# Tuning a nanobody against a Deinococcus metal-dependent hydrolase

The target is a metal-dependent hydrolase from Deinococcus: MTRGELLVTVKRQERAETVVTRWMRQRAAAVLTERMQVCLERVAPFSIQHDGAFQLRRMTTRWGSCTRGGRLIFNPLLVQAPKDCIDYVLIHELCHTRDFGHSSSYYALLGRILPGWKQLRSRLNRVVEMTHHVSPG

The starting nanobody, numbered sequentially like the target: QVQLVESGGGLVQPGGSLRLSCVASGFTISDYTMNWFRQAPGKEREFVAGVFVNGGSTYYADSVKGRFTVSRDDAKNTVYLQMNSLKPEDTGVYYCKRTEPGSPDELWGQGTQVTVSS

This is the structural model for those sequences.
């Protein structure tokens, strides 16, 4: 491949990656919106109230985060995980809207909502190992 | 210009009702999750009620559940909040919020005042 052909090939791959990324982001938004409706119903008995808003961000070390203002951020790659693992991540961040830290009271709350959360975390960590090939943009 | 305009607020006695409207212009609400927030003087905005995109479920803060009803009419590009059995603690400025699923972009209205007082 000559330098000219390499540049053209790289440019076409970047456009194809952009189209796939846009489609993957749209699908991720739809899936996470559906799971958010389920998760909000599940956490409601524990007095967790949230507007269900979230943003998508590719992140190298996290599946999700919660800002101090209660904004939720999720990695679009999360939707490749099983539904119960997705729900674990959503509920994990929703619990932060009530308790921002990772205190013993935080884990007690998480454990009441999701008794098996440690197993779900372990399964999700294996998914990360399988999909950890993409550098952060 | 893209904007949300709330209306229908006012002064009402405890136990009364109000219906708020949020009219969108410059975009169609069909692809967005729509929410109501409120802010009492000296306090932070708090979530009141919401309706998910694409005819999704409605959801409510515990303090208003059973008394308030959120709805959307995508054909009229409008979101409603029916407020029944109003209490003095419901007093505040009510804001409509648009959220695109998966995006950090938020749009807020300018708000409409609700005052519940005898």
């Amino acid at each position: 491949m000559t330098r000219g052909e390499l540049l053209v090939t790289v440019k076409r791959q970047e456009r194809a990656e952009t189209v796939v990324t846009r489609w993957m982001r749209q699908r991720a938004a739809a899936v996470l919106t559906e799971r958010m409706q389920v998760c909000l119903e599940r956490v409601a008995p524990f007095s967790i109230q949230h507007d269900g808003a979230f943003q998508l961000r590719r992140m190298t070390t996290r599946w999700g985060s919660c800002t101090r203002g209660g904004r939720l951020i999720f990695n679009p790659l999360l939707v490749q995980a099983p539904k119960d693992c997705i729900d674990y991540v959503l509920i994990h961040e929703l619990c932060h809207t009530r308790d921002f830290g990772h205190s013993s009271s935080y884990y007690a709350l998480l454990g009441r909502i999701l008794p098996g959360w440690k197993q779900l975390r372990s399964r999700l960590n294996r998914v990360v190992e399988m999909t950890h090939h993409v550098s952060p943009g | 210009q893209v904007q949300l305009v709330e209306s229908g607020g006012g002064l009402v006695q405890p136990g009364g009702s109000l219906r708020l409207s949020c009219v969108a212009s410059g975009f169609t609400i069909s692809d967005y999750t729509m929410n109501w927030f409120r802010q009492a003087p000296g306090k932070e905005r708090e979530f009141v009620a919401g309706v998910f995109v694409n005819g999704g479920s409605t959801y409510y803060a515990d303090s208003v559940k059973g008394r308030f009803t959120v709805s959307r009419d995508d054909a009229k590009n409008t979101v409603y909040l029916q407020m029944n059995s109003l209490k003095p603690e419901d007093t505040g400025v009510y804001y409509c919020k648009r959220t695109e699923p998966g995006s950090p972009d938020e749009l807020w209205g300018q708000g409409t005042q609700v005052t519940v007082s005898s």

All structures and outcomes here are computed predictions, not measurements.

## Pro101→Phe

The first variant, Pro101→Phe in the nanobody's CDR3, ranks far worse than the starting design, our baseline. Proline only grazes the target's Ala29, Thr33 and Phe54, and with phenylalanine the complex cannot be modelled reliably. A large, purely hydrophobic ring may be a poor match for this spot.

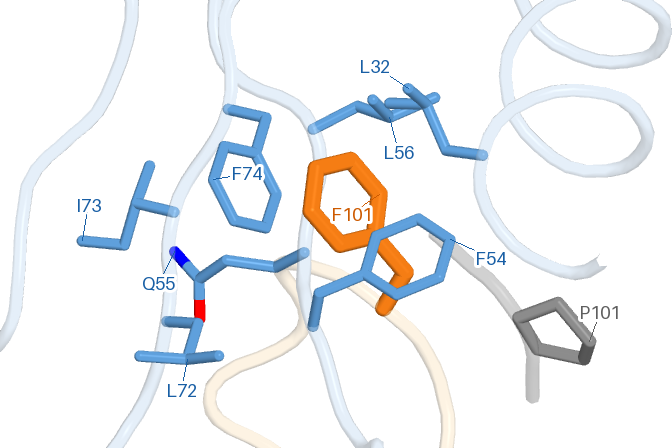
Pro101→Phe overlaid on the baseline pose near target Phe54, Gln55 and Leu56, with the old side chain gray, the new one orange and target residues blue. These views use one predicted model apiece and draw its polar contacts as dashes; only those that persist from model to model count as bonds in the text.

## Gly102→Thr

Gly102→Thr, one step along CDR3, is strongly disfavored by the calculation. Glycine forms backbone-to-backbone hydrogen bonds with the target's Phe54 and Leu56, where a loop runs into a strand. Such pairing brings two chains very close, and threonine's branched side chain could obstruct it. No dependable binding mode emerges.

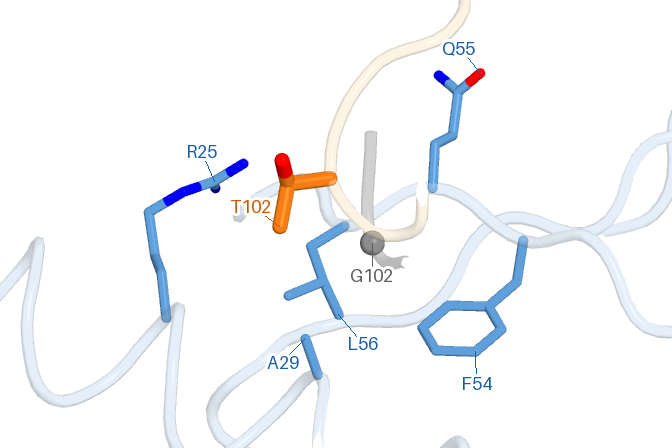
Gly102→Thr overlaid on the baseline pose, with target Ala29, Phe54 and Leu56.

## Phe52→Tyr and Gly102→Thr

Pairing Phe52→Tyr in CDR2 with Gly102→Thr also ranks far worse. The nanobody's Phe52 rests against Met36, Gln37 and Leu40 on a target helix, and against Gly52 in a target loop. Tyrosine adds a hydroxyl to this largely nonpolar contact. The variant's placement is uncertain, but Thr102 does that alone, so we learn little about tyrosine.

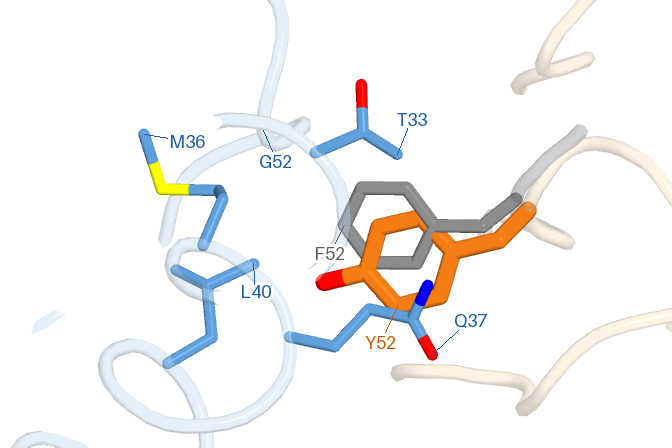
Phe52→Tyr overlaid on the baseline pose, with target Met36, Gln37 and Leu40.

## Phe52→Asn and Gly102→Phe

Together, Phe52→Asn and Gly102→Phe are predicted to weaken binding sharply. One replaces the ring on the target helix with a small amide, and the other puts a ring where the backbones pair. Either could explain why the prediction settles on no clear arrangement.

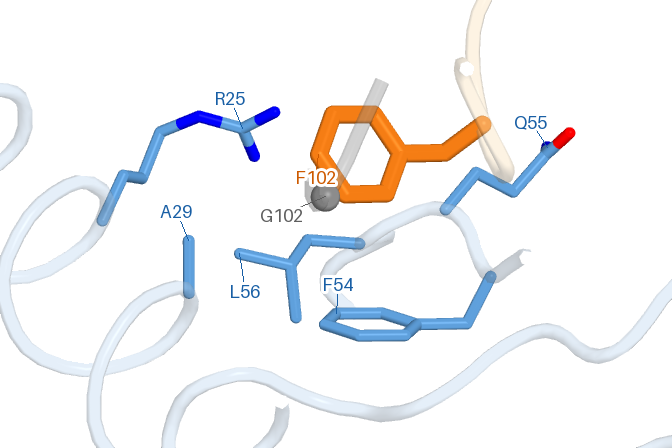
Gly102→Phe overlaid on the baseline pose, with target Phe54, Gln55 and Leu56.

## Phe52→Asn and Ser103→Asp

Phe52→Asn with Ser103→Asp is computed to be highly unfavorable. Ser103, in CDR3, just brushes the target's Phe54 and Gln55, and aspartate brings a negative charge there. Removing the Phe52 ring seems the likelier reason the model is unreliable, although this pair cannot separate the two effects.

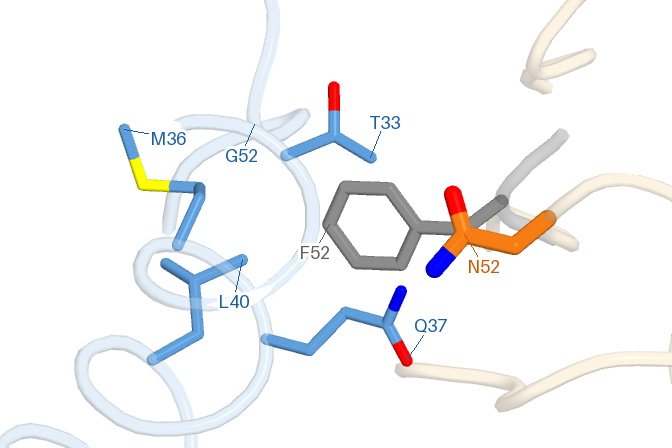
Phe52→Asn overlaid on the baseline pose, with target Met36, Gln37 and Leu40.

## Tyr59→Arg and Glu106→Gly

Combining Tyr59→Arg in CDR2 with Glu106→Gly in CDR3 is expected to hurt badly. Tyr59 lies against the target's Leu40, His50 and Asp51, and hydrogen bonds to the Asp51 backbone. Glu106 has no consistent contact with the target, though glycine could loosen its loop. The variant yields no trustworthy structure in which to check either change.

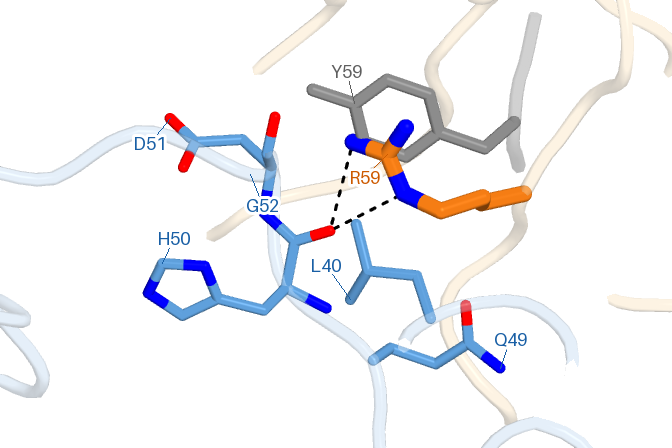
Tyr59→Arg beside target Leu40, His50 and Asp51.

## Phe52→Tyr and Tyr59→His

The variant carrying Phe52→Tyr and Tyr59→His ranks far below the baseline. Both positions keep a ring, but both original rings touch the target's Leu40, and each replacement is more polar. That may disturb their shared patch, though the poorly defined complex implicates neither substitution in particular.

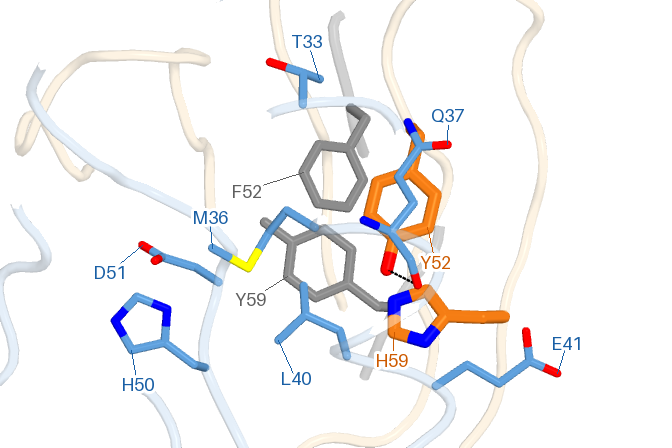
Phe52→Tyr and Tyr59→His, with target Met36, Leu40, His50 and Asp51.

## Tyr59→Arg and Ser103→Arg

The calculation strongly disfavors Tyr59→Arg plus Ser103→Arg. Long, positive side chains replace both the ring near the target's Asp51 and the small serine beside its Gln55. Arginine can pair with aspartate in principle, but no credible pose supports that here.

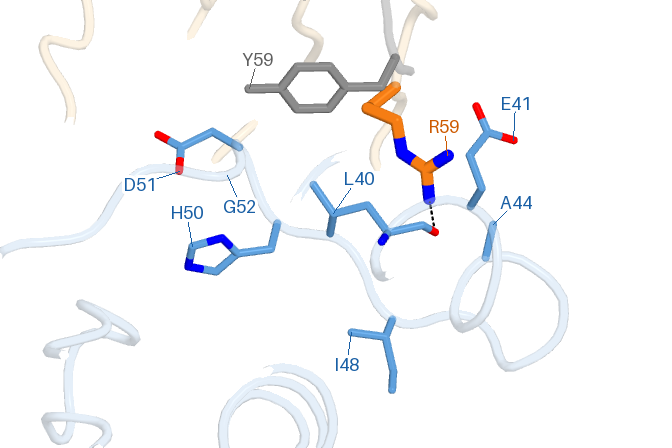
Tyr59→Arg, with target Leu40, Glu41, His50 and Asp51.

## Gly102→Glu

On its own, Gly102→Glu is predicted to weaken binding greatly. Glutamate does not branch next to the backbone as threonine does, yet it too leaves the docking unresolved. This suggests that pairing with the target's Phe54 and Leu56 depends on glycine's small size or unusual backbone freedom.

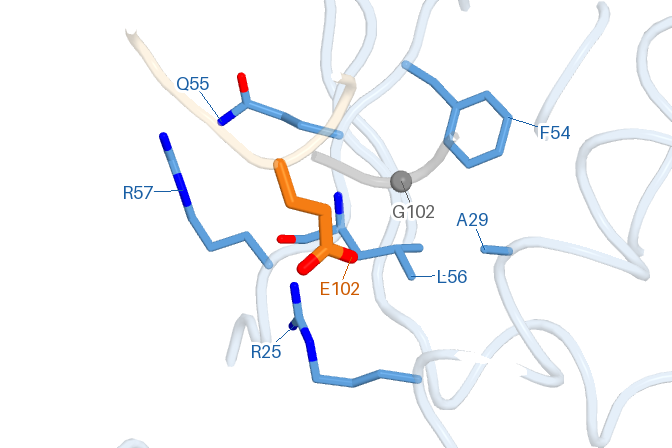
Gly102→Glu overlaid on the baseline pose, with target Arg25, Phe54, Leu56 and Arg57.

## Phe52→Leu

Phe52→Leu ranks much worse. Leucine stays hydrophobic, but the model no longer places the nanobody with any certainty. Greasiness alone is apparently insufficient, and the broad, flat ring may be needed to cover the target's Met36, Gln37 and Leu40.

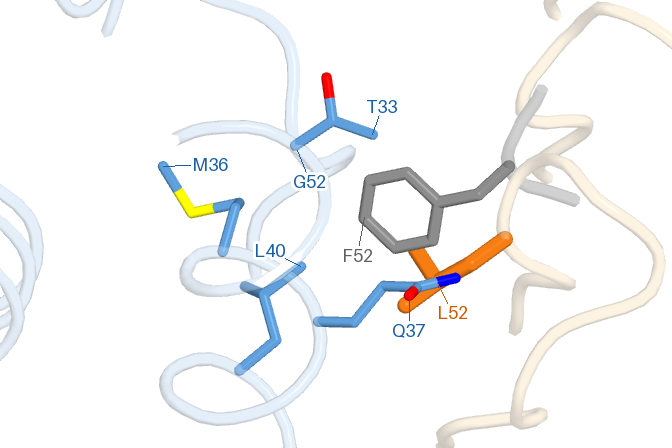
Phe52→Leu, with target Met36, Gln37, Leu40 and Gly52.

## Thr99→Ile

In CDR3, Thr99→Ile is computed to be very unfavorable. Threonine sits against the target's Ala53, seemingly a reasonable neighbor for isoleucine, yet the variant has no convincing binding mode. Extra bulk or the missing hydroxyl could matter, but the contacts do not tell us which.

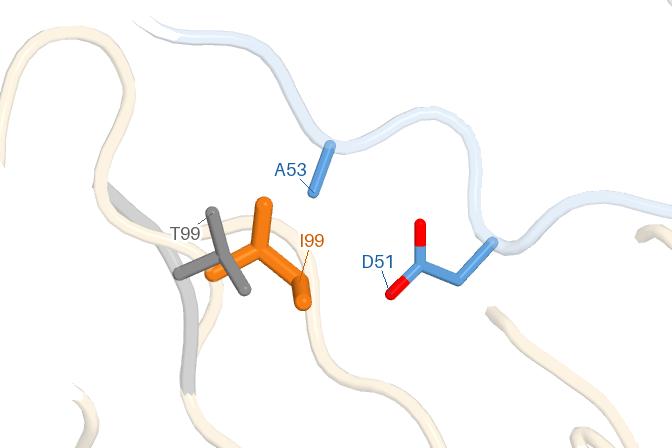
Thr99→Ile overlaid on the baseline pose, with target Asp51 and Ala53.

## Phe52→Ser

Phe52→Ser is expected to hurt considerably. Serine offers little of the surface that phenylalanine lays against the target helix, and the predicted complex is again unreliable. As with leucine, the loss of the ring is the probable cause.

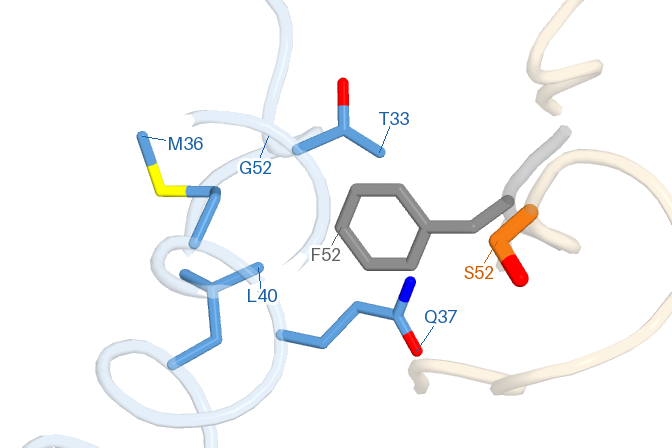
Phe52→Ser overlaid on the baseline pose, with target Met36, Gln37 and Leu40.

## Gly102→Val

With Gly102→Val, the design ranks far worse and has no well-defined pose. Polar, charged and now hydrophobic replacements have each fared this way alone. The simplest reading is that the backbone hydrogen bonds to the target's Phe54 and Leu56 accommodate side chains poorly, whatever their chemistry.

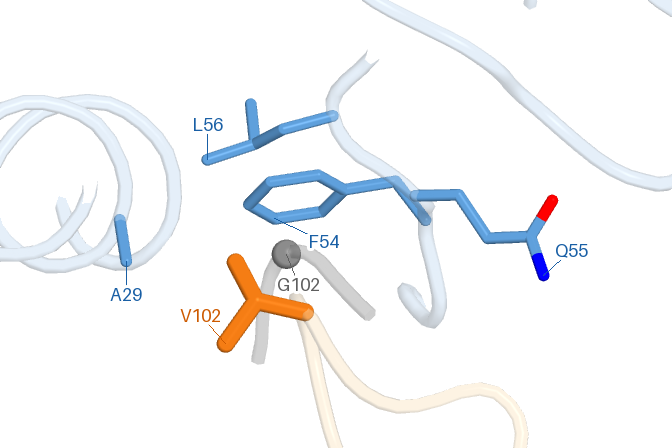
Gly102→Val, with target Ala29, Phe54, Gln55 and Leu56.

## Tyr59→Arg

Tyr59→Arg alone is heavily disfavored, and its docking remains uncertain. Arginine's length and charge may fit badly where tyrosine meets the target's Leu40, His50 and Asp51. It is enough to account for both earlier Arg59 pairs, leaving the effects of Glu106→Gly and Ser103→Arg unknown.

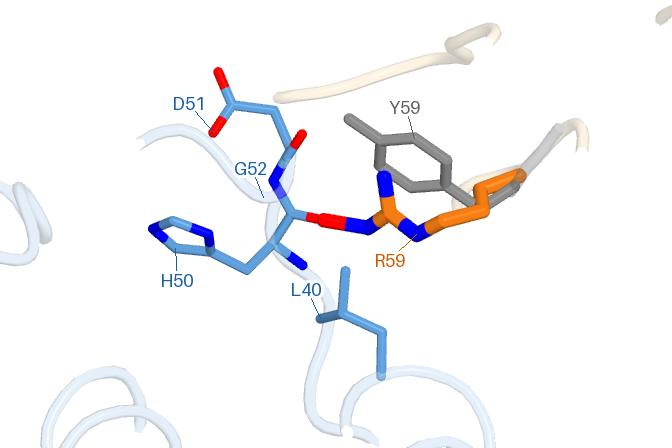
Tyr59→Arg, with target Leu40, His50, Asp51 and Gly52.

## Tyr59→Asn

Tyr59→Asn ranks better and becomes the new baseline. Asparagine gives up tyrosine's packing and its hydrogen bond to the target's Asp51 backbone, and instead bonds to the backbone of His50. So the ring is dispensable here. A short, neutral amide may suit this target loop better than either bulky tyrosine or long, charged arginine.

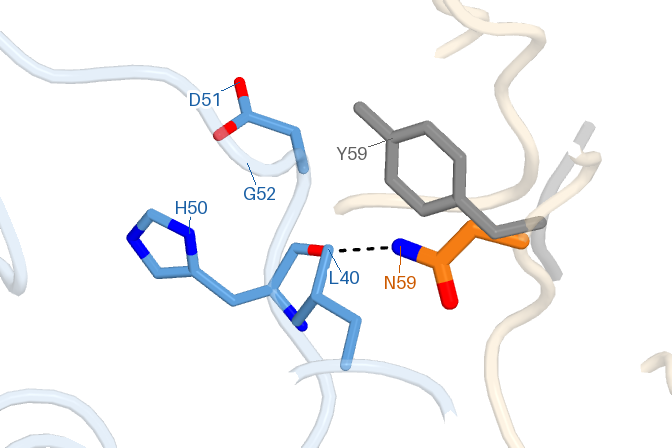
Tyr59→Asn, with target Leu40, His50, Asp51 and Gly52.

## Phe52→Asp and Gly56→Gln

Added to the Asn59 baseline, Phe52→Asp and Gly56→Gln are predicted to weaken binding severely, and neither is kept. In that baseline, Phe52 covers the target's Thr33, Met36, Gln37 and Leu40, while Gly56, also in CDR2, only skims Gln37. A charge on this largely nonpolar patch could explain the lack of a reliable structure, though glutamine may contribute.

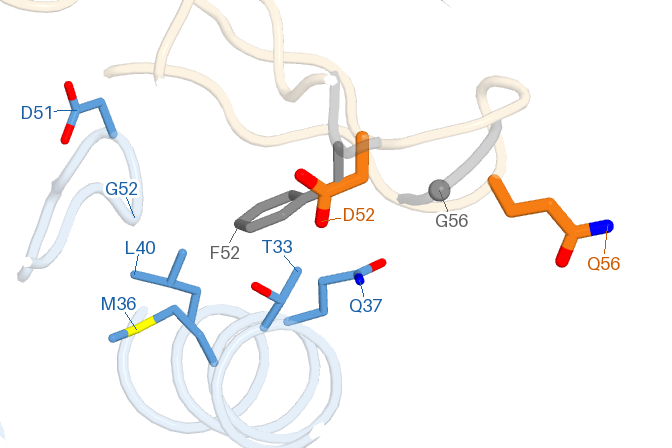
Phe52→Asp and Gly56→Gln overlaid on the baseline pose, with target Thr33, Met36, Gln37 and Leu40.

## Glu100→Leu and Pro101→His

The CDR3 pair Glu100→Leu and Pro101→His ranks far better than the Asn59 baseline and is carried forward. Leu100, like the glutamate before it, makes only glancing contact with the target's Phe54. His101 turns proline's light touch into packing against Thr33 and Phe54, and adds a hydrogen bond to the backbone of the target's Gly52.

Histidine offers a compact ring with polar nitrogens, which may be why it fits where phenylalanine did not. The contacts point to His101, but neither substitution was tried alone, and removing the charge at 100 could also help. The gain comes despite two hydrogen bonds lost elsewhere: nanobody Asn59 to the His50 backbone, and the nanobody's Asp62 backbone to Gln49.

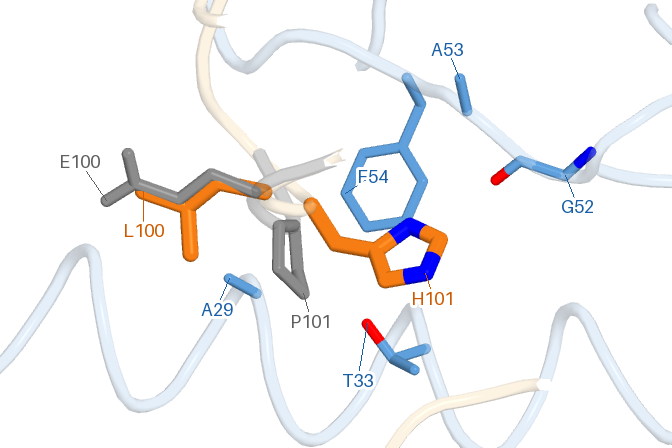
Pro101→His and Glu100→Leu, with target Thr33, Gly52 and Phe54.

## The resulting design

The best design overall carries Tyr59→Asn, Glu100→Leu and Pro101→His. It ranks far better than the start, and its interface is predicted with confidence.

Its sequence: QVQLVESGGGLVQPGGSLRLSCVASGFTISDYTMNWFRQAPGKEREFVAGVFVNGGSTNYADSVKGRFTVSRDDAKNTVYLQMNSLKPEDTGVYYCKRTLHGSPDELWGQGTQVTVSS

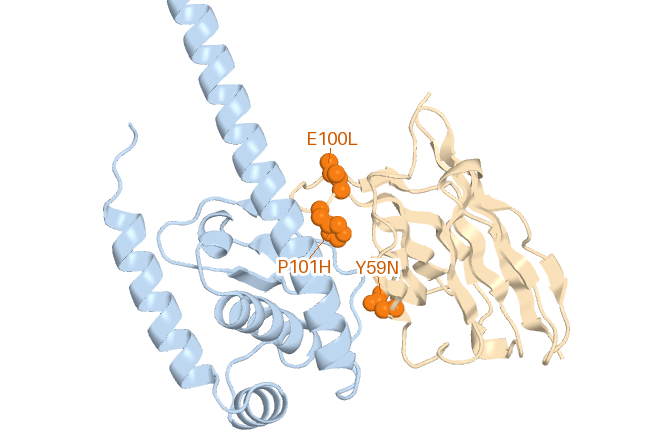
The whole final complex, with the target pale blue, the nanobody pale orange and the side chains that differ from the start as orange spheres.

## What this target wants from a binder

The predictions favor phenylalanine at nanobody position 52, spread over the target helix at Thr33, Met36, Gln37 and Leu40. They also favor glycine at 102, pairing its backbone with the target's Phe54 and Leu56, and threonine over isoleucine at 99, beside the target's Ala53.

Among the changes, the calculation prefers histidine at 101, which both packs and hydrogen bonds, in combination with leucine at 100. At 59 it prefers a small, neutral amide, although that residue's hydrogen bond does not persist in the final model.

The rest of the modelled interface was never varied. The target's Asp51 forms a salt bridge with nanobody Lys97 and is flanked by Asn35, Phe37 and Phe47. The nanobody's Ser57 hydrogen bonds to Gln37, its Asp62 bonds to Ser47 and Gln49, and its Pro104 rests on Gln55.

The predictions argue against adding a side chain at 102, shrinking the ring at 52, and placing arginine at 59, isoleucine at 99 or phenylalanine at 101.